Interviewer: The nanobody covers a mostly helical surface, with an adjoining loop, on a DUF1801 domain-containing protein from an unclassified Psychrosphaera.

The target is: MQYDVNTPEHYVAALEDDWRKEKLLLLQQKILEMAPETELSINYKMLCFKINDIVMCHLNAQKNTVSLYVGNISKVDPTGQLLKGYNLGKGCIRLSKTKSITNENFTSFLTKMVTMGRSGIDLSC

The starting nanobody is: EVQLVESGGGLVQAGESLRLSCAASGSSSPPLQQGWYRQPPGKQREGVAAIYTYGFKVYAESVKGRFAISKANAKNTVYLQMNSLRPEDTAVYYCKVWVSGKHYWGQGTQVTVSS

In silico complex, binder last:
Amino acid sequence: MQYDVNTPEHYVAALEDDWRKEKLLLLQQKILEMAPETELSINYKMLCFKINDIVMCHLNAQKNTVSLYVGNISKVDPTGQLLKGYNLGKGCIRLSKTKSITNENFTSFLTKMVTMGRSGIDLSC
Amino acid sequence: EVQLVESGGGLVQAGESLRLSCAASGSSSPPLQQGWYRQPPGKQREGVAAIYTYGFKVYAESVKGRFAISKANAKNTVYLQMNSLRPEDTAVYYCKVWVSGKHYWGQGTQVTVSS
């Protein structure tokens, strides 16, 4: 049996079965439902989502957050209205245990990110 | 309330096969994770295999190539096919389901592999 030890399956299996793993799995599921053609891999020790050979985002579970890295959030949410109230860093959205990933604005952000990735729009800075 | 019923355990000789089944009832939501754990005599419970909602499968190194996890969604059942069994596979095997933010465990089924 030859597994790539640096695979999405092994990344997920290494996480503790807590709220971070749950939120990460739900985010992964939402993205894959929007774009089933998305390829998953590991890059920078994070889940990496690609469409048409273009990196769309990365997803990582950290000590106190689940972080979604988009590169250039302003291309997806130029007014900042979709992510109002979210904890943002350079190219990332830091999600705490209680921060919703199912509300209308966040879902619209994800939909727009996926649509732009599907259309070949480069989301990097 | 999710209820899990395990079956398929028993006593076998080394090199033989067993298939464990875990039927789930009481949930309307698809599970995020379904899997099998085992507790060898005198040792801590350890993960054996898991299948995730989008089809990823993960195995402990000690069982790779010998065990296969699968699911039948129409029957809400997860299976563990255990081939080439060894005495060190002797354990109580537990089904685990993670659904709607909760972890559910089966009662356990004994697997005993004699040399």
């Amino acid at each position: 049996m030859q597994y790539d030890v640096n695979t999405p399956e092994h990344y997920v299996a290494a996480l503790e079965d807590d709220w971070r793993k749950e939120k990460l799995l739900l985010l992964q599921q939402k993205i894959l439902e929007m774009a089933p053609e998305t390829e998953l891999s590991i890059n920078y020790k994070m889940l990496c989502f690609k469409i048409n050979d273009i990196v769309m985002c990365h997803l990582n579970a950290q000590k106190n957050t689940v972080s979604l890295y988009v590169g250039n959030i302003s291309k997806v949410d130029p007014t900042g209205q979709l992510l109002k109230g979210y904890n943002l860093g350079k190219g990332c959205i830091r999600l705490s245990k209680t921060k919703s990933i199912t509300n209308e604005n966040f879902t619209s952000f994800l939909t727009k990110m996926v649509t732009m990735g599907r259309s070949g729009i480069d989301l990097s800075c | 309330e999710v209820q899990l019923v395990e079956s398929g355990g028993g006593l076998v000789q080394a090199g033989e096969s067993l298939r464990l089944s875990c039927a789930a009832s009481g949930s309307s939501s698809p599970p995020l994770q379904q899997g099998w754990y085992r507790q060898p005599p005198g040792k801590q419970r350890e993960g054996v295999a898991a299948i995730y909602t989008y089809g990823f499968k993960v195995y402990a190194e000690s069982v790779k190539g010998r065990f296969a996890i699968s699911k039948a969604n129409a029957k809400n059942t997860v299976y563990l096919q255990m081939n080439s069994l060894r005495p060190e596979d002797t354990a109580v095997y537990y089904c685990k389901v993670w659904v709607s933010g909760k972890h559910y465990w089966g009662q356990g089924t004994q697997v005993t592999v004699s040399s």

What lies on that surface?

Designer: Hydrophobic residues such as Val12 and Leu25 sit among charged ones: Glu9, Asp17, Lys21 and Glu22. Numbering is sequential along each chain, with no antibody scheme. Every structure and outcome here is a model's prediction, presumably reasonable but not measured.

Interviewer: Take the binder replacements Leu32 to His and Gln33 to Arg in CDR1, with Tyr52 to Met and Lys57 to His in CDR2.

Designer: Leu32 rests against the target's Glu22, Leu25 and Leu26, Tyr52 hydrogen-bonds to its Lys21, and the other two only graze it. Predicted binding is reduced. The mutant has no reliable placement, and no single replacement can be blamed.

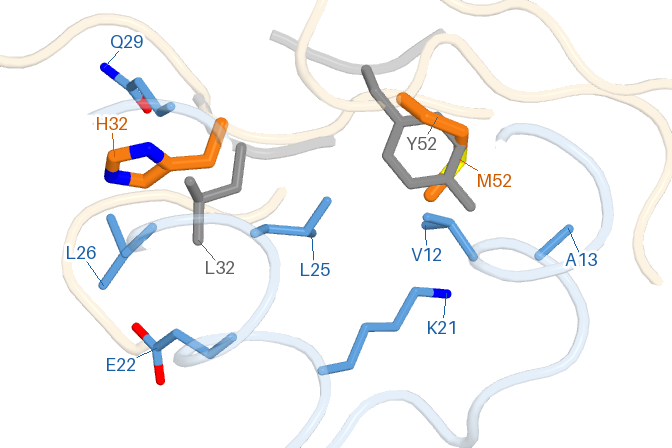
Leu32 to His and Tyr52 to Met, overlaid on the parent pose near target Lys21 and Leu25, with old side chains gray, new ones orange and target residues blue. The close-ups each come from a single predicted structure, whose polar contacts are dashed; only those that persist from model to model count as bonds in the text.

Interviewer: What about Tyr54 to Phe, in CDR2?

Designer: Tyr54 touches the target's Leu32. The replacement is predicted to boost binding and enters the parent sequence. Phenylalanine also reaches target Gln28 and Gln29, perhaps settling more easily without a hydroxyl to bury.

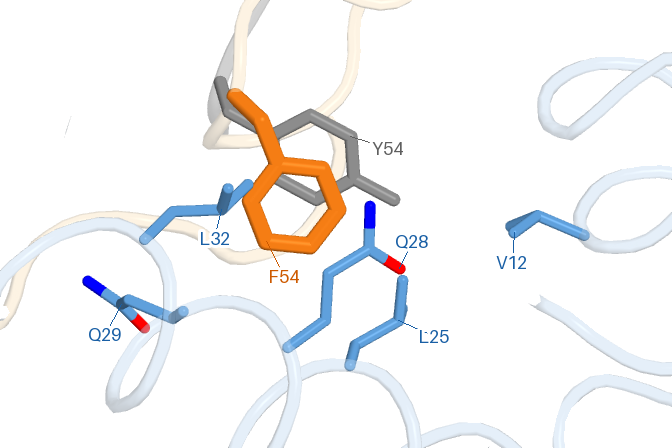
Tyr54 to Phe beside target Gln28, Gln29 and Leu32.

Interviewer: And Leu32 to Tyr, Tyr52 to Ile, Thr53 to Leu and Phe54 to Leu together?

Designer: These residues cover the target helix from Lys21 to Leu32, with Thr53 just brushing Gln29. Predicted binding is greatly reduced. No dependable pose emerges, possibly because so much packing is reshaped at once.

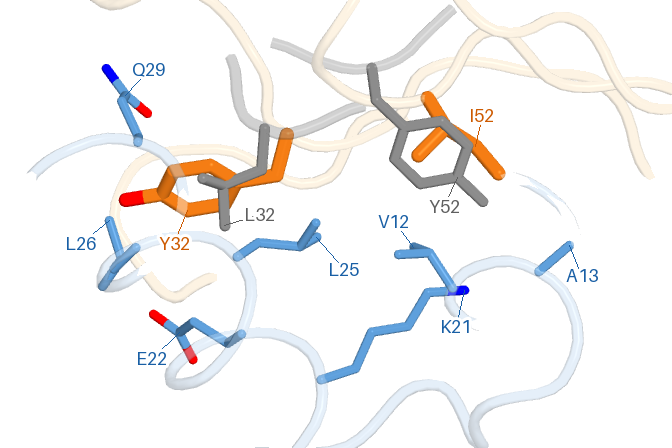
Leu32 to Tyr and Tyr52 to Ile near target Val12, Lys21 and Leu25.

Interviewer: How does Phe56 to Gly fare?

Designer: This CDR2 ring lies against target Pro8, Glu9, Val12, Gln28 and Leu40. Removing it is predicted to boost binding, so glycine is kept. Glycine hardly meets the target, and binder Tyr52 loses its Lys21 bond, but Phe54 gains target Pro8 and Glu9. The ring may have been crowding its neighbours.

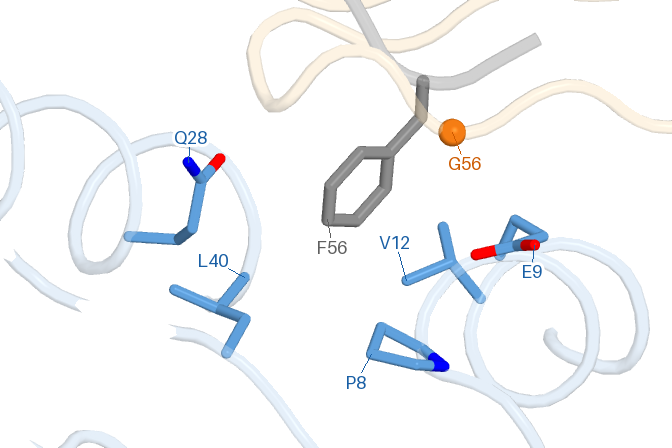
Phe56 to Gly near target Pro8, Glu9 and Leu40.

Interviewer: In CDR3, what happens with Trp98 to Phe?

Designer: Trp98 spans target Asp17, Lys21 and Glu22. Predicted binding drops sharply, and the placement becomes uncertain. In this parent sequence, the smaller ring may leave too much uncovered.

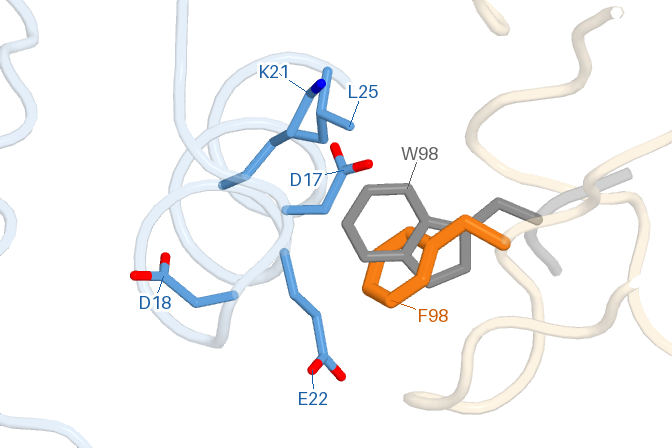
Trp98 to Phe near target Asp17, Lys21 and Glu22.

Interviewer: And Thr53 to Val?

Designer: Thr53 skims target Gln28 and Gln29. Predicted binding is improved, and valine carries forward. It sits against Gln29, while binder Phe54 gains target Leu25. Exchanging a hydroxyl for a methyl probably suits this partly hydrophobic helix face.

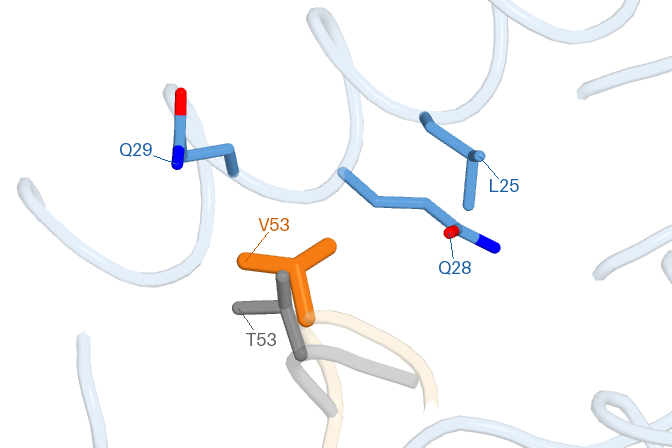
Thr53 to Val beside target Leu25, Gln28 and Gln29.

Interviewer: Consider Tyr52 to Lys, Val53 to Pro, Phe54 to Asp and Lys96 to Arg.

Designer: The CDR2 trio covers target residues including Val12, Leu25 and Gln29, while Lys96 in CDR3 forms a salt bridge with Asp17. The set is predicted to diminish binding severely. It has no trustworthy pose; burying charges against hydrophobic surface is one plausible cost.

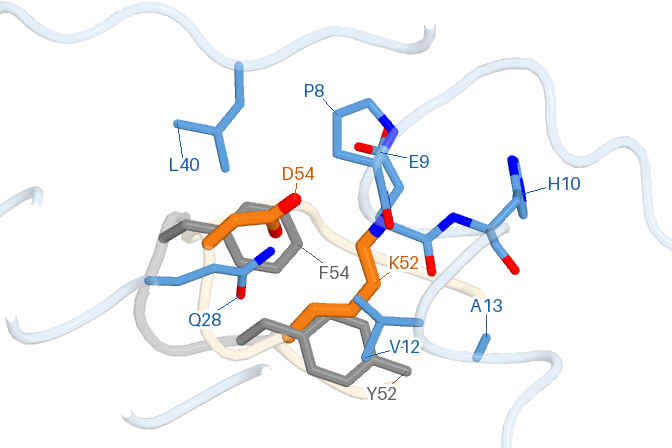
Tyr52 to Lys and Phe54 to Asp, overlaid on the parent pose near target Glu9, Val12 and Leu40.

Interviewer: What of Phe54 to Val, Gly56 to Met, Lys57 to Ile and Trp98 to Phe?

Designer: Both rings make broad contacts, while Gly56 and Lys57 graze target Glu9. Predicted binding is much reduced, with no settled placement. Shrinking both rings may matter, and Phe98 alone already fares badly.

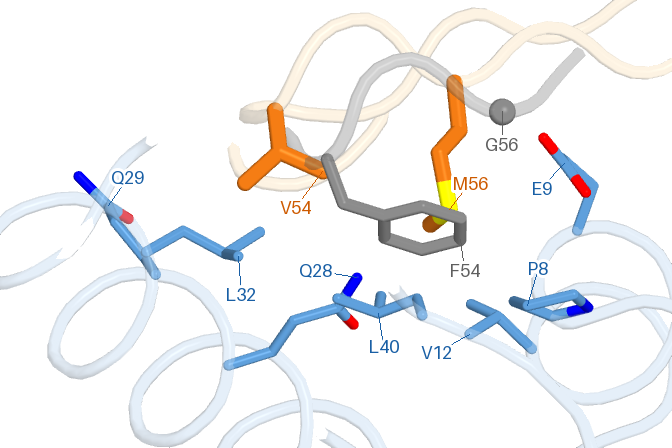
Phe54 to Val and Gly56 to Met near target Pro8, Glu9 and Gln28.

Interviewer: What does His103 to Ser do?

Designer: His103, in CDR3, leans on target Asp17. The predicted loss of binding is large. Serine makes no lasting contact, presumably falling short in this setting.

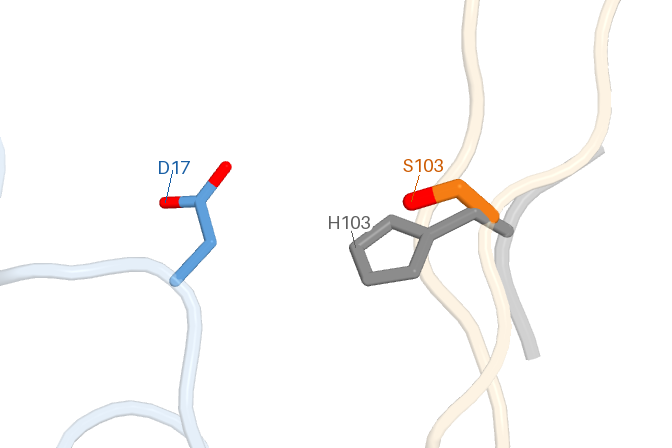
His103 to Ser beside target Asp17.

Interviewer: And Ser100 to Glu?

Designer: Ser100, also in CDR3, has no persistent target contact. Predicted binding is essentially unchanged, and the parent sequence stands. Glutamate finds no partner either, probably facing solvent.

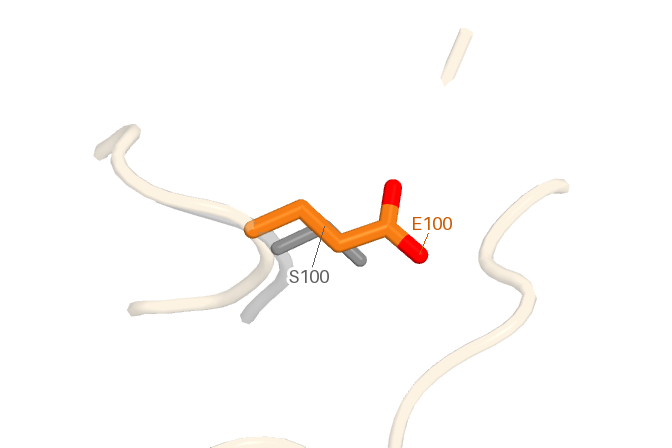
Ser100 to Glu, with no target residue near enough to draw.

Interviewer: Suppose Gln33 to Glu, Gly56 to Met, Trp98 to Phe and His103 to Ser come together.

Designer: Gln33 brushes target Asp17, Lys21 and Leu25, Gly56 grazes Glu9, and Trp98 and His103 both meet Asp17. Predicted binding is improved, and all four join the parent sequence. Glu33 forms a salt bridge with target Lys21, despite the like charge of Asp17 nearby. Met56 lies against Pro8 and Glu9, Phe98 keeps tryptophan's contacts, and Ser103 hydrogen-bonds to Asp17. Phe98 and Ser103 each fare badly alone, so context evidently matters, though no single replacement can take the credit.

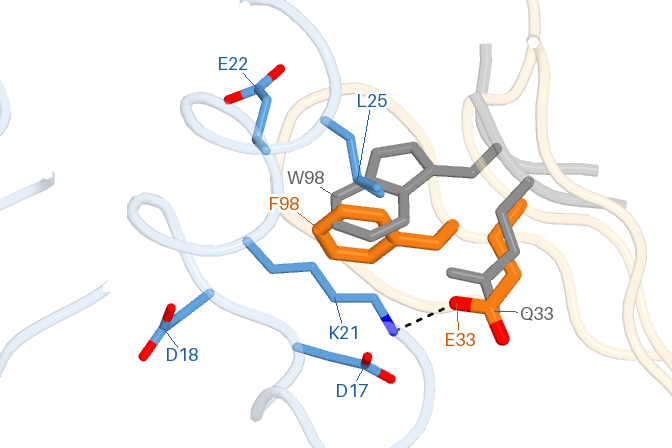
Trp98 to Phe and Gln33 to Glu near target Asp17, Lys21 and Glu22.

Interviewer: From there, what about Met56 to His?

Designer: Met56 covers target Pro8 and Glu9. Histidine is predicted to diminish binding. It hydrogen-bonds to Glu9 but gives up Pro8, and binder Phe54 loses Gln29. As with phenylalanine, a rigid ring may fit awkwardly here.

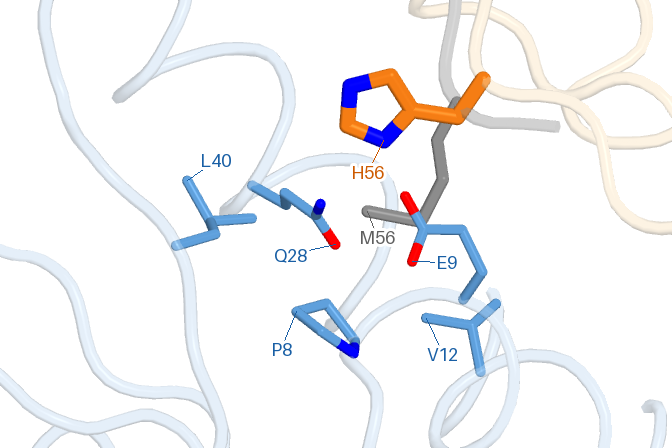
Met56 to His beside target Pro8 and Glu9.

Interviewer: And Lys96 to Gln?

Designer: Lys96 pairs with target Asp17, though close to the positive Lys21. Predicted binding is reduced. Glutamine scarcely reaches Asp17, and binder Gly101 loses its backbone hydrogen bond to Glu22. The salt bridge seems to outweigh the nearby repulsion.

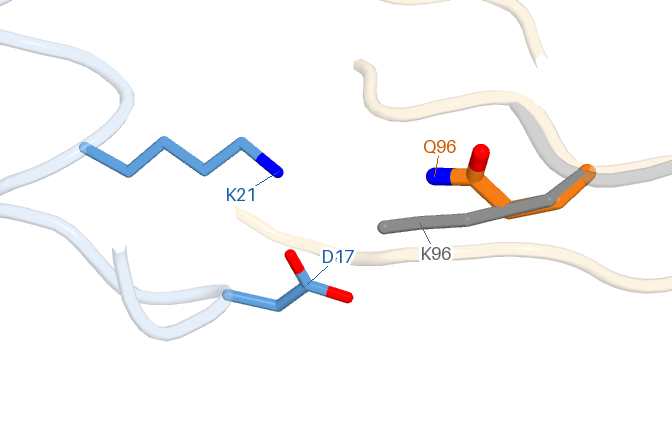
Lys96 to Gln near target Asp17 and Lys21.

Interviewer: How about Glu33 to Arg?

Designer: Glu33 holds the salt bridge to target Lys21. Reversing its charge is predicted to diminish binding greatly. Arginine pairs with target Glu9 instead, while the binder's Met56 contacts and Gly101 hydrogen bond disappear. The new pairing apparently cannot compensate.

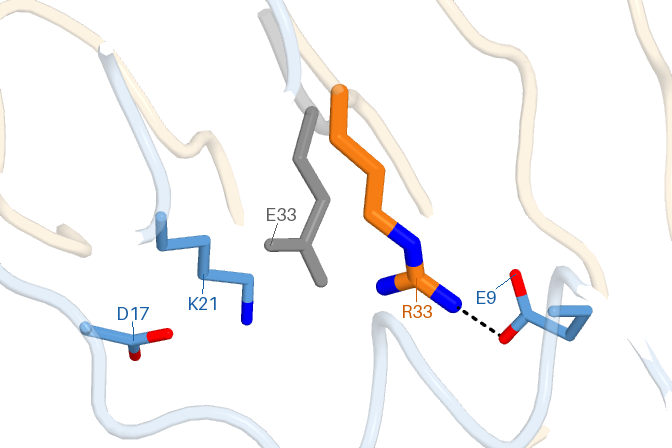
Glu33 to Arg among target Glu9, Asp17 and Lys21.

Interviewer: And Glu33 to Leu?

Designer: Glutamate sits between the target's attracting Lys21 and repelling Asp17. With leucine, predicted binding falls steeply. It only brushes Lys21, which suggests that the negative charge is what this position needs.

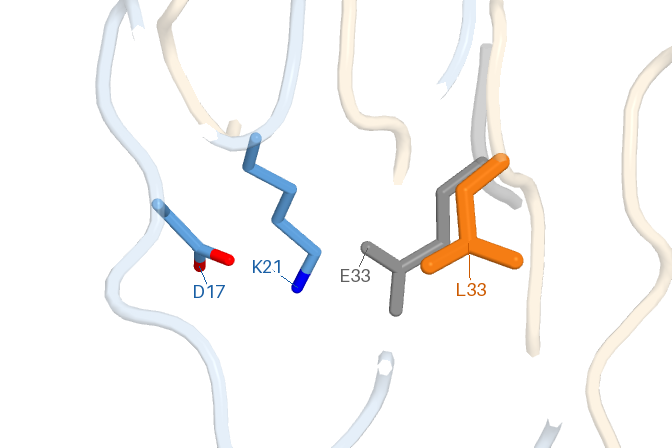
Glu33 to Leu near target Asp17 and Lys21.

Interviewer: What happens with Phe98 to Leu?

Designer: Phe98 lies across target Asp17, Lys21, Glu22 and Leu25. Predicted binding is strongly reduced. Leucine just skims Lys21 and Leu25, and binder Ser103 loses its packing against Asp17. A broad, flat ring probably covers this patch better.

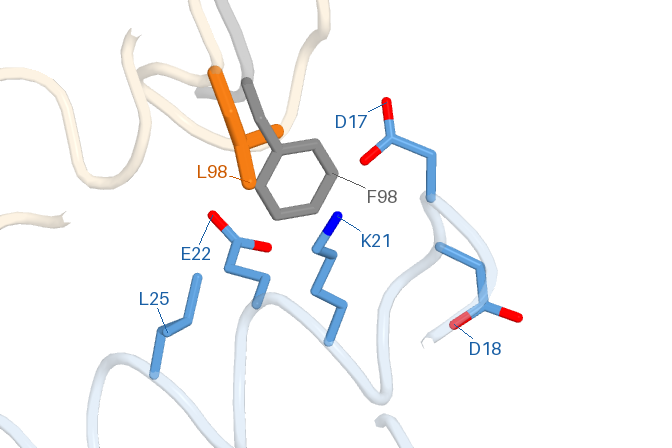
Phe98 to Leu near target Asp17, Lys21 and Leu25.

Interviewer: Take Phe54 to Asn, Phe98 to Tyr, Ser100 to Gly and Gly101 to Trp.

Designer: Both phenylalanines touch target Leu25, while Ser100 grazes Glu22 and Gly101 bonds to it. Together they are predicted to diminish binding markedly. Tyr98 hydrogen-bonds to the target backbone at Asp18 and Glu22, and Trp101 reaches its Trp19 and Lys97. But Asn54 makes only glancing contact, and binder positions 32, 54 and 98 all lose target Leu25. The additions may not repay that hydrophobic loss.

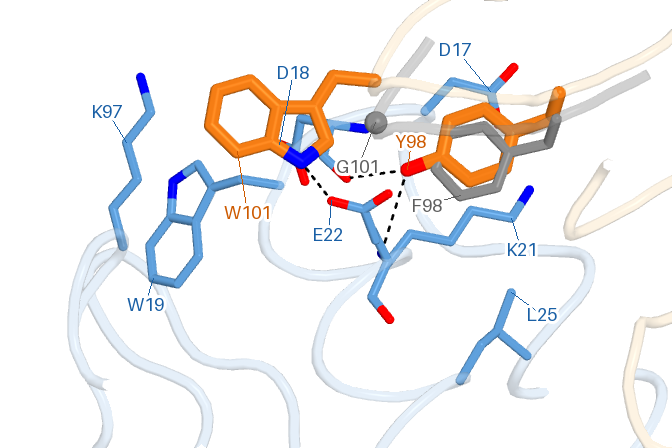
Phe98 to Tyr and Gly101 to Trp near target Asp18, Trp19, Glu22 and Lys97.

Interviewer: And Leu32 to Asp, Tyr52 to Phe, Phe54 to Met and Phe98 to Trp?

Designer: All four original residues touch target Leu25. Predicted binding is greatly reduced, and no reliable pose remains. Aspartate beside target Glu22 and two leucines is a suspect, but it is not isolated.

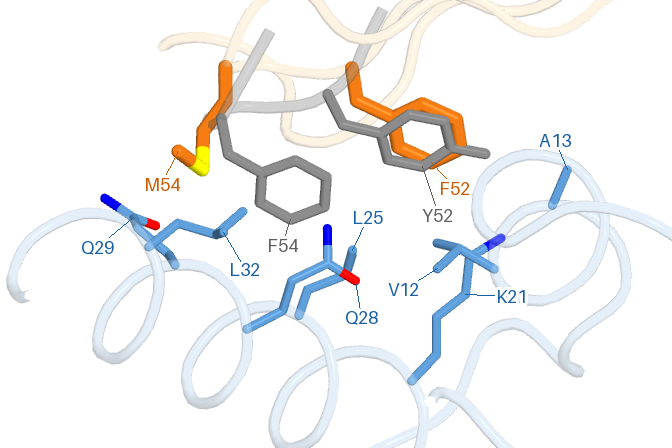
Phe54 to Met and Tyr52 to Phe near target Val12, Leu25 and Gln28.

Interviewer: Which design comes out best overall?

Designer: The one carrying Glu33, Val53, Phe54, Met56, Phe98 and Ser103. Its predicted binding is far better than the starting nanobody's, and its interface is confidently modelled.

Its sequence is: EVQLVESGGGLVQAGESLRLSCAASGSSSPPLEQGWYRQPPGKQREGVAAIYVFGMKVYAESVKGRFAISKANAKNTVYLQMNSLRPEDTAVYYCKVFVSGKSYWGQGTQVTVSS

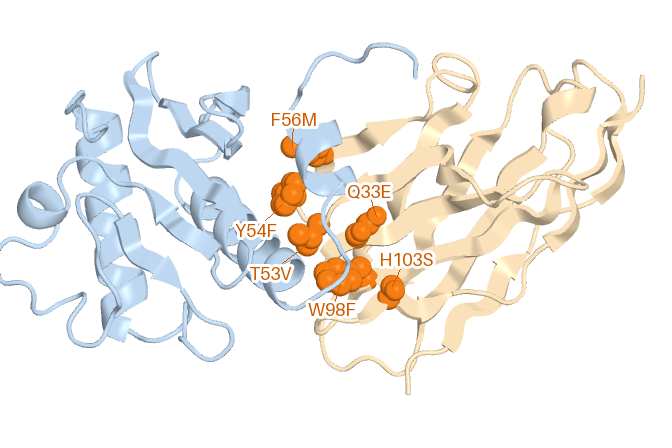
The final complex, with the target pale blue, the binder pale orange and side chains that differ from the start as orange spheres.

Interviewer: What does this target want from a binder?

Designer: The predictions favor hydrophobic cover around target Leu25 and Gln29, supplied by binder Leu32, Tyr52, Val53 and Phe54, although Leu32 and Tyr52 are never varied alone. They favor matched charges, with binder Glu33 facing target Lys21 and binder Lys96 facing Asp17. Position 98 wants an aromatic ring, and position 56 does better with glycine or flexible methionine than with a ring. Phe98 and Ser103 are favored only in the combination that includes Glu33 and Met56. Avoid removing either salt bridge, putting leucine at 98, or, more tentatively, introducing polar or charged side chains at 32, 52 and 54.